# Reshaping an antibody against SdhE

Our target was the Escherichia coli FAD assembly factor SdhE: MDINNKARIHWACRRGMRELDISIMPFFEHEYDSLSDDEKRIFIRLLECDDPDLFNWLMNHGKPADAELEMMVRLIQTRNRERGPVAI

Our starting antibody Fv was: VH: QVQLVQSGAEVKKPGASVKVSCKASGYTSTKLFINWVRQAPRQGLEWMGMIKPNSGNARYAQKFKDRVTMTRDTSTSTVYMELSSLRSEDTAVYYCARNDEYGGEGGGLAYWGQGTLVTVSS VL: DIVMTQTPLSLSVTPGQPASISCRSSESLLVLDEFSYLYWYLHKPGQPPQLLIYLASNRASGVPDRFSGSGSGTDFTLKISRVEAEDVGVYYCMQSLKLPDTFGGGTKVEIK

Predicted starting complex, target first:
């Protein structure tokens, strides 16, 4: 997936699970442009993971075996916590 | 390449339930939503909900939330929409439709089943 | 829910003449100041709906270039530069920014 195709990536952030949609979508909307190209590729790889895995990782129920995916989960959690609630 | 084949027409009485199937074929990702859209006679199109086949995650329009259930059977590449407590106004053609592949058509409903007529009559 | 309003409700067109259909959304569909989650479909009798335009202005695969979409935010237009007999049907706009996905009321296009 092209890291510059933000429409496709934004659509891919729609998981159909409310807990994921309020975490992943705001991160993409507010933080994606500030990521390095390598971080953007890792984020896109994370979006290819299954919803149950993403939910568990973001809720601190386990972690990815892949170190890059683990870093991205932590980055999402950190940026979301620092940004706080946003009106959508 | 992608085909969505739906189950056949059904006639139901008020108060009954109907379960419509939609089988996907072709090399399609089970990570893409299958949507359900209906059209009553002389009415417009109405989105009912969607399900992601690989996880079973589903989202429903509020209007149908208490009466619709969407499920899947991953072994047969089939999703189901079950609508309960049927009324005459539920008479419609029910379509399954898949959002496009990643980046192909920007989240549009590019692939549609042939439609399933459900008639609810007393 | 986002309300989609189409005008006109019906359109009777001489073959070879242009047609224009308007769609207005109750909320802006613009994302990241870059793209709008607005889609156009054609529903011909006896067939499932067909995607014509995605993201307001992009033609779907296999759609003739006489179809074009334009607009951003809340105001959108579908144009057919020269209407042909095969273009008869009901045209719908749809938004997919917020669930539920919602359709406009439809515009019936006929040949006169």
């Amino acid at each position: 997936m092209d890291i510059n195709n933000k429409a496709r990536i934004h659509w891919a952030c729609r998981r159909g699970m409310r807990e994921l949609d309020i975490s992943i979508m705001p991160f993409f909307e507010h933080e994606y442009d500030s990521l390095s190209d390598d971080e953007k590729r890792i984020f896109i790889r994370l979006l290819e993971c299954d919803d149950p895995d993403l939910f568990n990782w973001l809720m601190n129920h386990g972690k990815p075996a892949d170190a890059e995916l683990e870093m991205m989960v932590r980055l999402i959690q950190t940026r979301n916590r620092e940004r706080g609630p946003v009106a959508i | 390449q992608v085909q969505l084949v739906q189950s056949g027409a059904e006639v139901k009485k008020p108060g009954a339930s109907v379960k419509v199937s939609c089988k996907a074929s072709g090399y399609t990702s089970t990570k893409l939503f299958i949507n359900w859209v209906r059209q009553a006679p002389r009415q417009g199109l109405e989105w009912m909900g969607m399900i992601k086949p690989n996880s079973g995650n589903a989202r429903y329009a509020q209007k149908f939330k208490d009466r619709v259930t969407m499920t899947r059977d991953t072994s047969t590449s089939t999703v189901y929409m079950e609508l309960s407590s049927l009324r005459s106004e539920d008479t419609a053609v029910y379509y399954c439709a898949r959002n496009d592949e990643y980046g192909g058509e920007g989240g549009g409903l590019a692939y549609w089943g042939q439609g399933t007529l459900v008639t609810v009559s007393s | 829910d986002i309300v989609m309003t189409q005008t006109p409700l019906s359109l009777s067109v001489t073959p070879g003449q242009p047609a224009s259909i308007s769609c207005r959304s109750s909320e802006s569909l613009l994302v990241l100041d870059e793209f709008s989650y607005l889609y156009w479909y054609l529903h011909k009798p006896g067939q499932p709906p067909q995607l014509l335009i995605y993201l307001a202005s992009n033609r779907a695969s296999g759609v003739p270039d006489r179809f074009s979409g334009s607009g951003s935010g809340t105001d959108f237009t579908l144009k057919i530069s020269r209407v042909e007999a095969e273009d008869v049907g009901v045209y719908y706009c749809m938004q997919s920014l917020k669930l539920p996905d919602t359709f406009g009321g439809g515009t019936k296009v006929e040949i006169k």

The site combined a helical stretch around Lys6, His10 and Trp11 of SdhE with the loop from Arg14 to Met17 and nearby acids, including Asp21 and Asp51. Antibody residues are marked HC or LC for heavy or light chain and numbered sequentially along each; unmarked residues belong to the target.

All structures were predicted, and every outcome came from comparing modelled interfaces rather than from measurement.

## HC N57Q and R59N

The first variant, HC N57Q with R59N in CDR-H2, ranked lower than the start. HC Arg59 had rested against Gly16 and formed a salt bridge with Asp21, while HC Asn57 had only grazed the target. Losing that charge pair was a plausible cost, but no reliable pose emerged to support the idea. The start remained the working design.

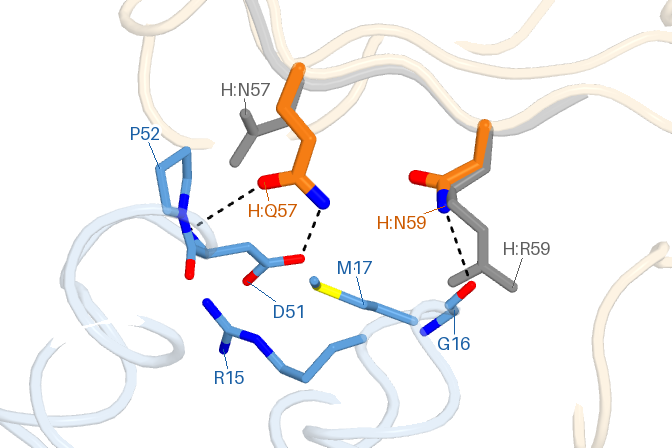
HC N57Q and R59N with Arg15, Gly16, Met17 and Asp51, the old binder overlaid on the new pose (old side chains gray, new orange, target blue). Here and below, any dashes link polar atoms that lie close in one sampled model; only those that persist from model to model count as bonds in the text.

## LC L97W

LC L97W, in CDR-L3, left predicted affinity essentially unchanged. The leucine's backbone had hydrogen-bonded to Arg14; the tryptophan lay against His10 instead. Meanwhile, LC Phe35 lost His10, and LC Tyr37 lost its bond to the Trp11 backbone. The larger ring apparently just traded contacts, and it was not kept.

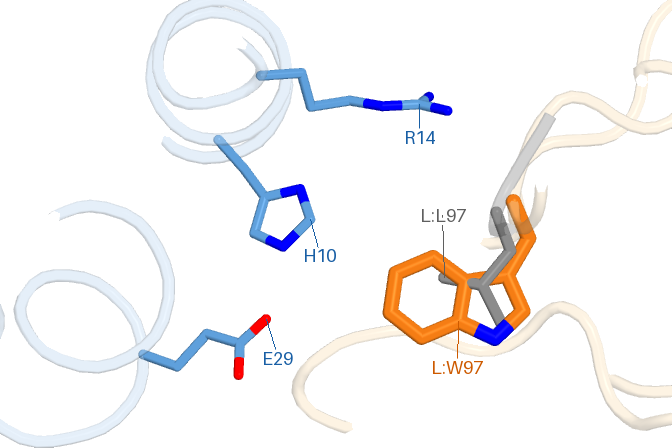
LC L97W with His10, Arg14 and Glu29.

## HC F33L and K52E, LC S96Q and K98V

Combining HC F33L and K52E with LC S96Q and K98V sharply decreased predicted affinity. HC Phe33 had covered Arg15 and Gly16, HC Lys52 had paired with Asp51, and LC Ser96 had hydrogen-bonded to Arg14; only LC Lys98 had lacked a regular partner. Disturbing so much around the target loop may have been too costly, though the variant gave no dependable pose. It was discarded.

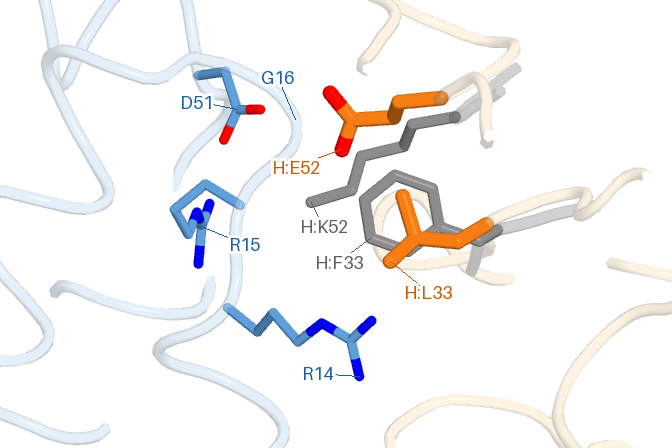
HC K52E and F33L with Arg14, Arg15, Gly16 and Asp51.

## HC K52D and G107W, LC F35M and S96Y

A variant carrying HC K52D and G107W plus LC F35M and S96Y underperformed badly in silico and was dropped. It removed the lysine paired with Asp51 and the ring lying across Lys6, Ala7 and His10. It also put bulky aromatics where small residues had adjoined Trp11 and Arg14. Without a trustworthy pose, lost contacts could not be told apart from crowding.

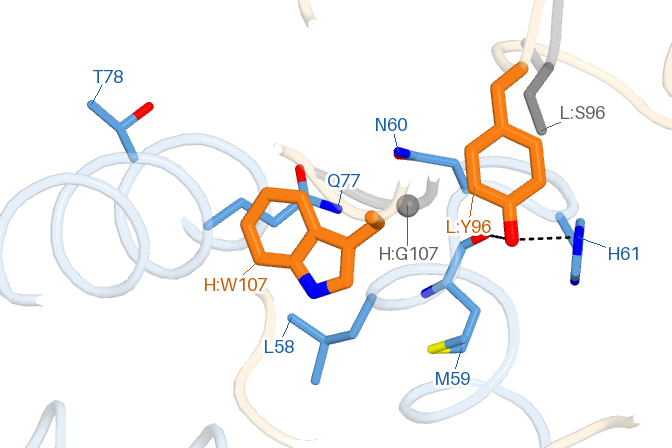
LC S96Y and HC G107W with target Leu58 through His61, Gln77 and Thr78, the old binder overlaid on the new pose.

## HC N57K and LC Y37H

HC N57K with LC Y37H ranked far lower than the working design. LC Tyr37 had leaned on His10 and hydrogen-bonded to it and to the Trp11 backbone. The lysine added positive charge at a position near Arg15, perhaps unfavorably. The new complex was too uncertain to implicate either change, and neither was retained.

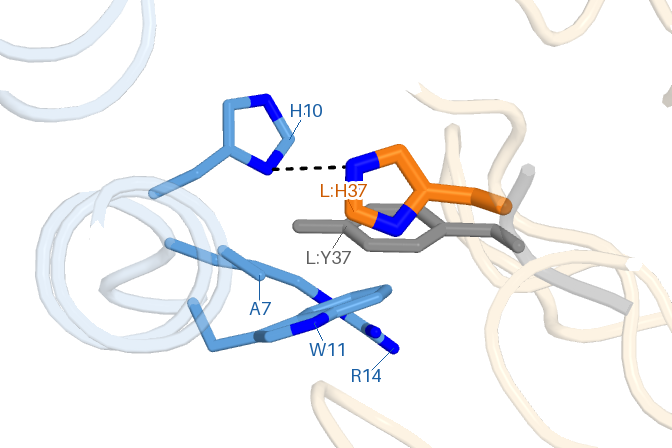
LC Y37H with Ala7, His10, Trp11 and Arg14.

## HC N57F, N99R and G107D

Predicted affinity decreased steeply with HC N57F, N99R and G107D. HC Asn99 had sat against Trp11, with HC Gly107 just within reach of it, while HC Asn57 had bordered the target loop. The larger replacements may have fitted poorly, but the antibody could not be placed with confidence. The starting design stayed.

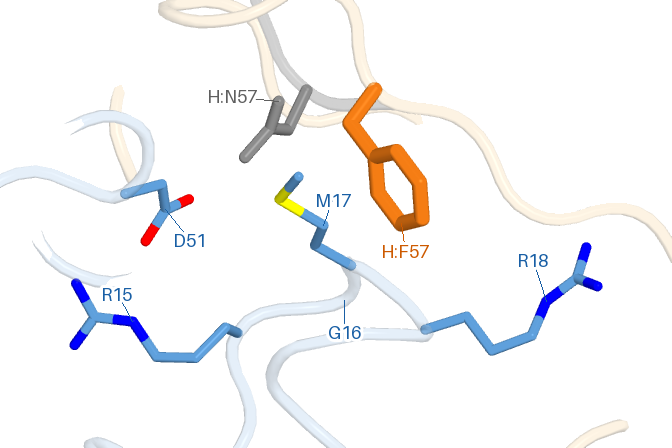
HC N57F with Arg15 through Arg18 and Asp51.

## HC Y102E

HC Y102E, in CDR-H3, outperformed the start in silico. The tyrosine had touched Met1, whereas the glutamate found no lasting partner, and HC Asn99 loosened against Trp11. These contacts did not explain the gain. This variant became the working design.

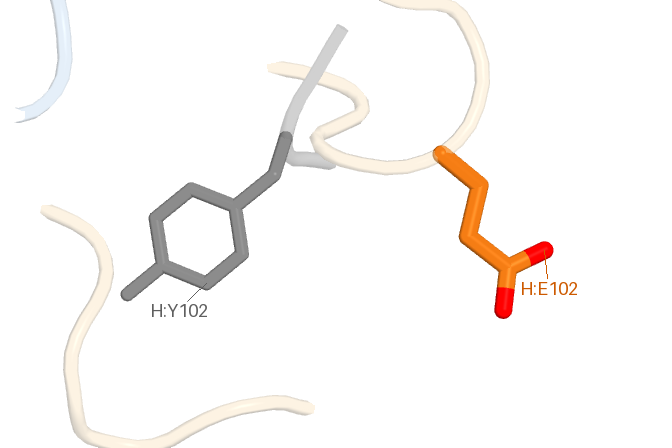
HC Y102E, the old binder overlaid on the new pose, with no target residue near enough to draw.

## HC N99D, LC Y37N and D101F

With HC N99D and LC Y37N and D101F, predicted affinity increased. HC Asp99 pressed against Trp11 and hydrogen-bonded to it, as suits a carboxylate facing an indole NH. LC Phe101 met Trp11 and Arg14, where the aspartate had only brushed Arg14. HC Phe33 also reached both, and HC Met50 reached Arg14.

In exchange, LC Asn37 gave up the tyrosine's hold on His10 and Trp11, HC Lys31 lost its salt bridge to Asp50, and LC Ser96 lost its backbone bond to Arg14. Enclosing Trp11 and Arg14 probably outweighed those losses, though no change was tested alone. All three were carried forward.

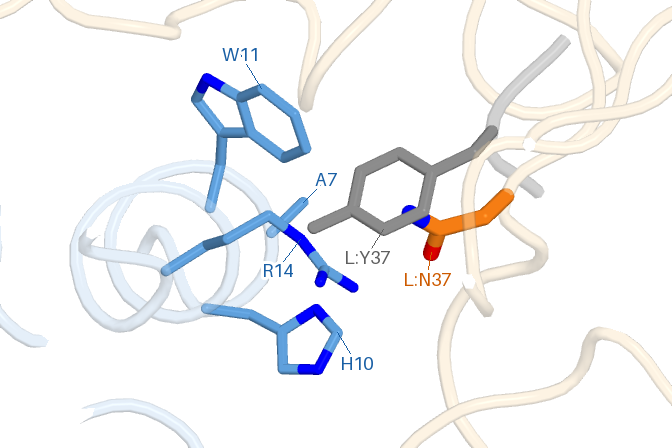
LC Y37N with Ala7, His10, Trp11 and Arg14.

## HC K52E and G107F

HC K52E with G107F ranked lower and was set aside. Reversing the charge removed a positive neighbor of Arg15 but also the salt bridge to Asp51, leaving the glutamate unpartnered. HC Phe107 settled against Trp11 and Arg14, while HC Phe33 lost those very residues. The added ring may therefore have displaced existing packing instead of extending it.

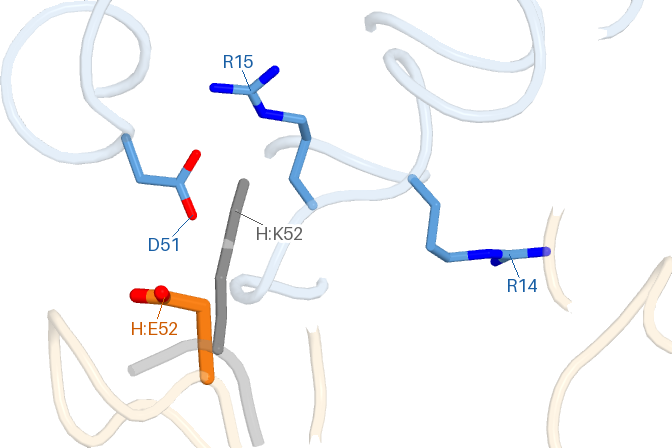
HC K52E with Arg14, Arg15 and Asp51.

## HC K31R and S55K, LC L32D

The variant with HC K31R and S55K and LC L32D ranked about level with the working design. HC Arg31 lost the lysine's hydrogen bond to the Glu48 backbone, while HC Lys55 reached Pro52. LC Asp32 gained a salt bridge to Lys6, but surrendered the leucine's contact with Phe28 and Glu29 and sat near the negative Asp33. Gains and losses seemed to cancel, and nothing was kept.

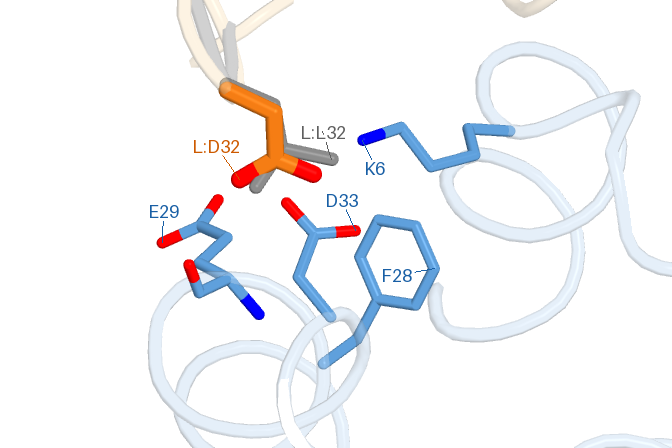
LC L32D with Lys6, Phe28, Glu29 and Asp33.

## HC P53L and N54D

Together, HC P53L and N54D increased predicted affinity. Neither original residue had consistently touched the target. Afterwards HC Leu53 still did not, and HC Asp54 lay near Asp51, normally an unfavorable pairing. Elsewhere, LC Leu99 gained contact with Arg14. Replacing proline might have let CDR-H2 settle differently, but the local contacts offered no explanation. Both changes joined the working design.

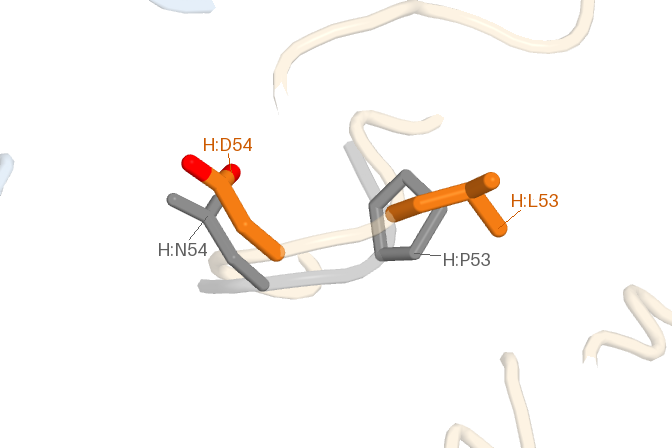
HC N54D and P53L, with no target residue near enough to draw.

## HC L32S, I34M, A58T and E101D

Next came HC L32S, I34M, A58T and E101D, which together ranked higher. HC Ser32 lost the leucine's faint contact with Trp11, HC position 34 stayed out of the interface, and HC position 58 still skimmed Gly16. HC Glu101 had lain against Arg8 and Trp11, whereas the shorter aspartate scarcely reached Arg8. Even the bridge from HC Lys52 to Asp51 disappeared, so the contacts left this improvement unexplained. All four were adopted.

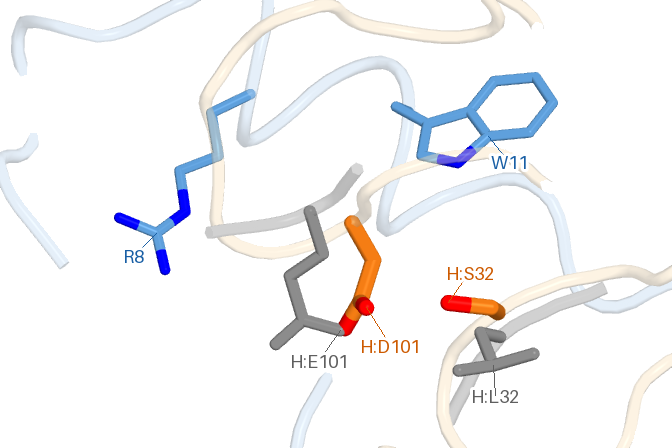
HC E101D and L32S with Arg8 and Trp11.

## HC E102P

HC E102P made no appreciable difference to predicted affinity. Where glutamate had hardly reached Arg8, proline nestled against Arg8 and Trp11 and hydrogen-bonded to Arg8 through its backbone. However, HC Phe33 and LC Phe101 both let go of Trp11, possibly offsetting the gain. The glutamate stayed.

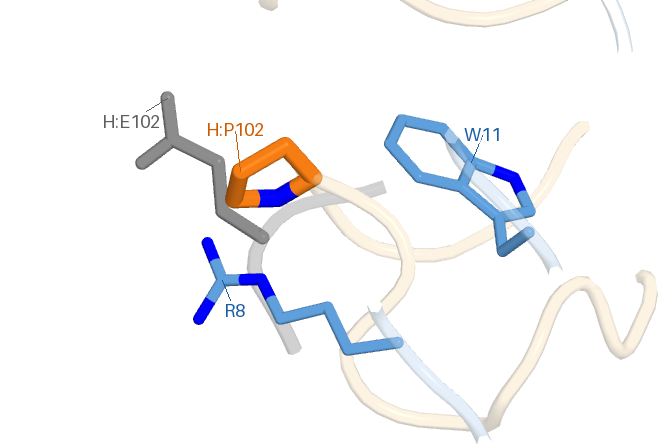
HC E102P with Arg8 and Trp11.

## HC N57H, R59M and G106V, LC F101W

HC N57H, R59M and G106V with LC F101W underperformed in silico. By now HC Asn57 had been hydrogen-bonding to Asp51 and the Arg15 backbone; histidine kept only a contact with Met17. HC Met59 retained Gly16 but lost Arg18 and the Asp21 salt bridge. HC Val106 added packing against Ala7, Arg8 and Trp11, and LC Trp101 added Arg14, apparently too little to repay the lost polar bonds. The variant was not adopted.

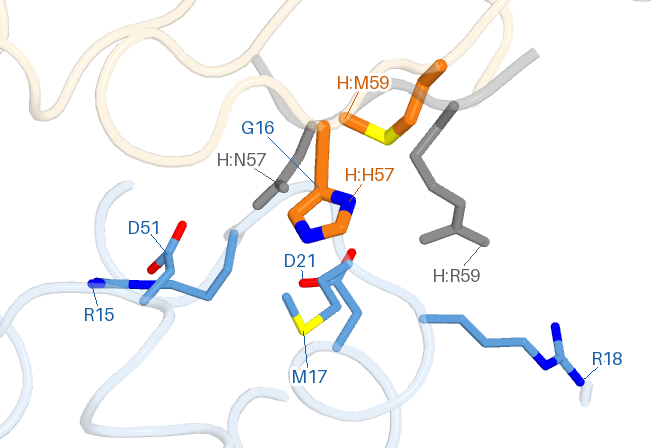
HC R59M and N57H with Arg15 through Arg18, Asp21 and Asp51.

## The resulting design and what SdhE asked of it

The best design carried HC L32S, I34M, P53L, N54D, A58T, N99D, E101D and Y102E, with LC Y37N and D101F. It ranked far higher than the start, and its interface was predicted with confidence.

Its sequence was: VH: QVQLVQSGAEVKKPGASVKVSCKASGYTSTKSFMNWVRQAPRQGLEWMGMIKLDSGNTRYAQKFKDRVTMTRDTSTSTVYMELSSLRSEDTAVYYCARDDDEGGEGGGLAYWGQGTLVTVSS VL: DIVMTQTPLSLSVTPGQPASISCRSSESLLVLDEFSNLYWYLHKPGQPPQLLIYLASNRASGVPDRFSGSGSGTDFTLKISRVEAEDVGVYYCMQSLKLPFTFGGGTKVEIK

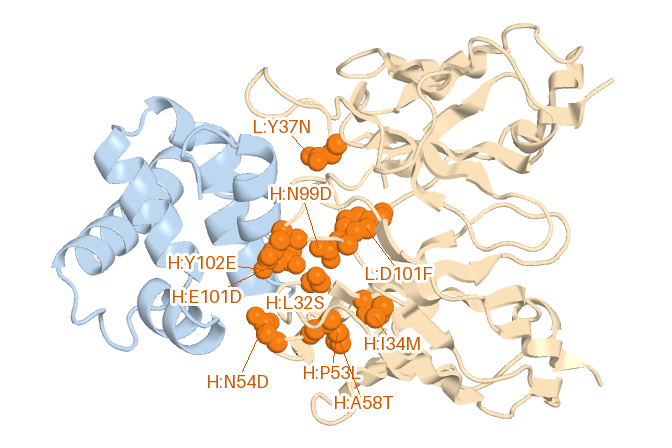
The whole final complex, with SdhE pale blue, the antibody pale orange and side chains that differ from the start as orange spheres.

So what should we take away? The predictions favored surrounding Trp11 and Arg14 with aromatic and other nonpolar side chains, here HC Phe33 and Met50 and LC Leu99 and Phe101, with a short hydrogen-bond acceptor at HC 99. Along the target loop, they favored a compact amide at HC 57 and an arginine at HC 59 facing Asp21. On the helix, nonpolar LC Val31, Leu32 and Phe35 covered Lys6, Ala7 and His10, while acidic LC Glu34 paired with Lys6.

The models disfavored variants that replaced HC Asn57 or Arg59, made HC 52 acidic, or enlarged HC Gly107, although these changes always came with others. Extra packing brought no predicted benefit when existing aromatic contacts were lost along the way. The predictions thus favored preserving that core and varying its edges, where several gains came without an obvious new contact at the changed residue.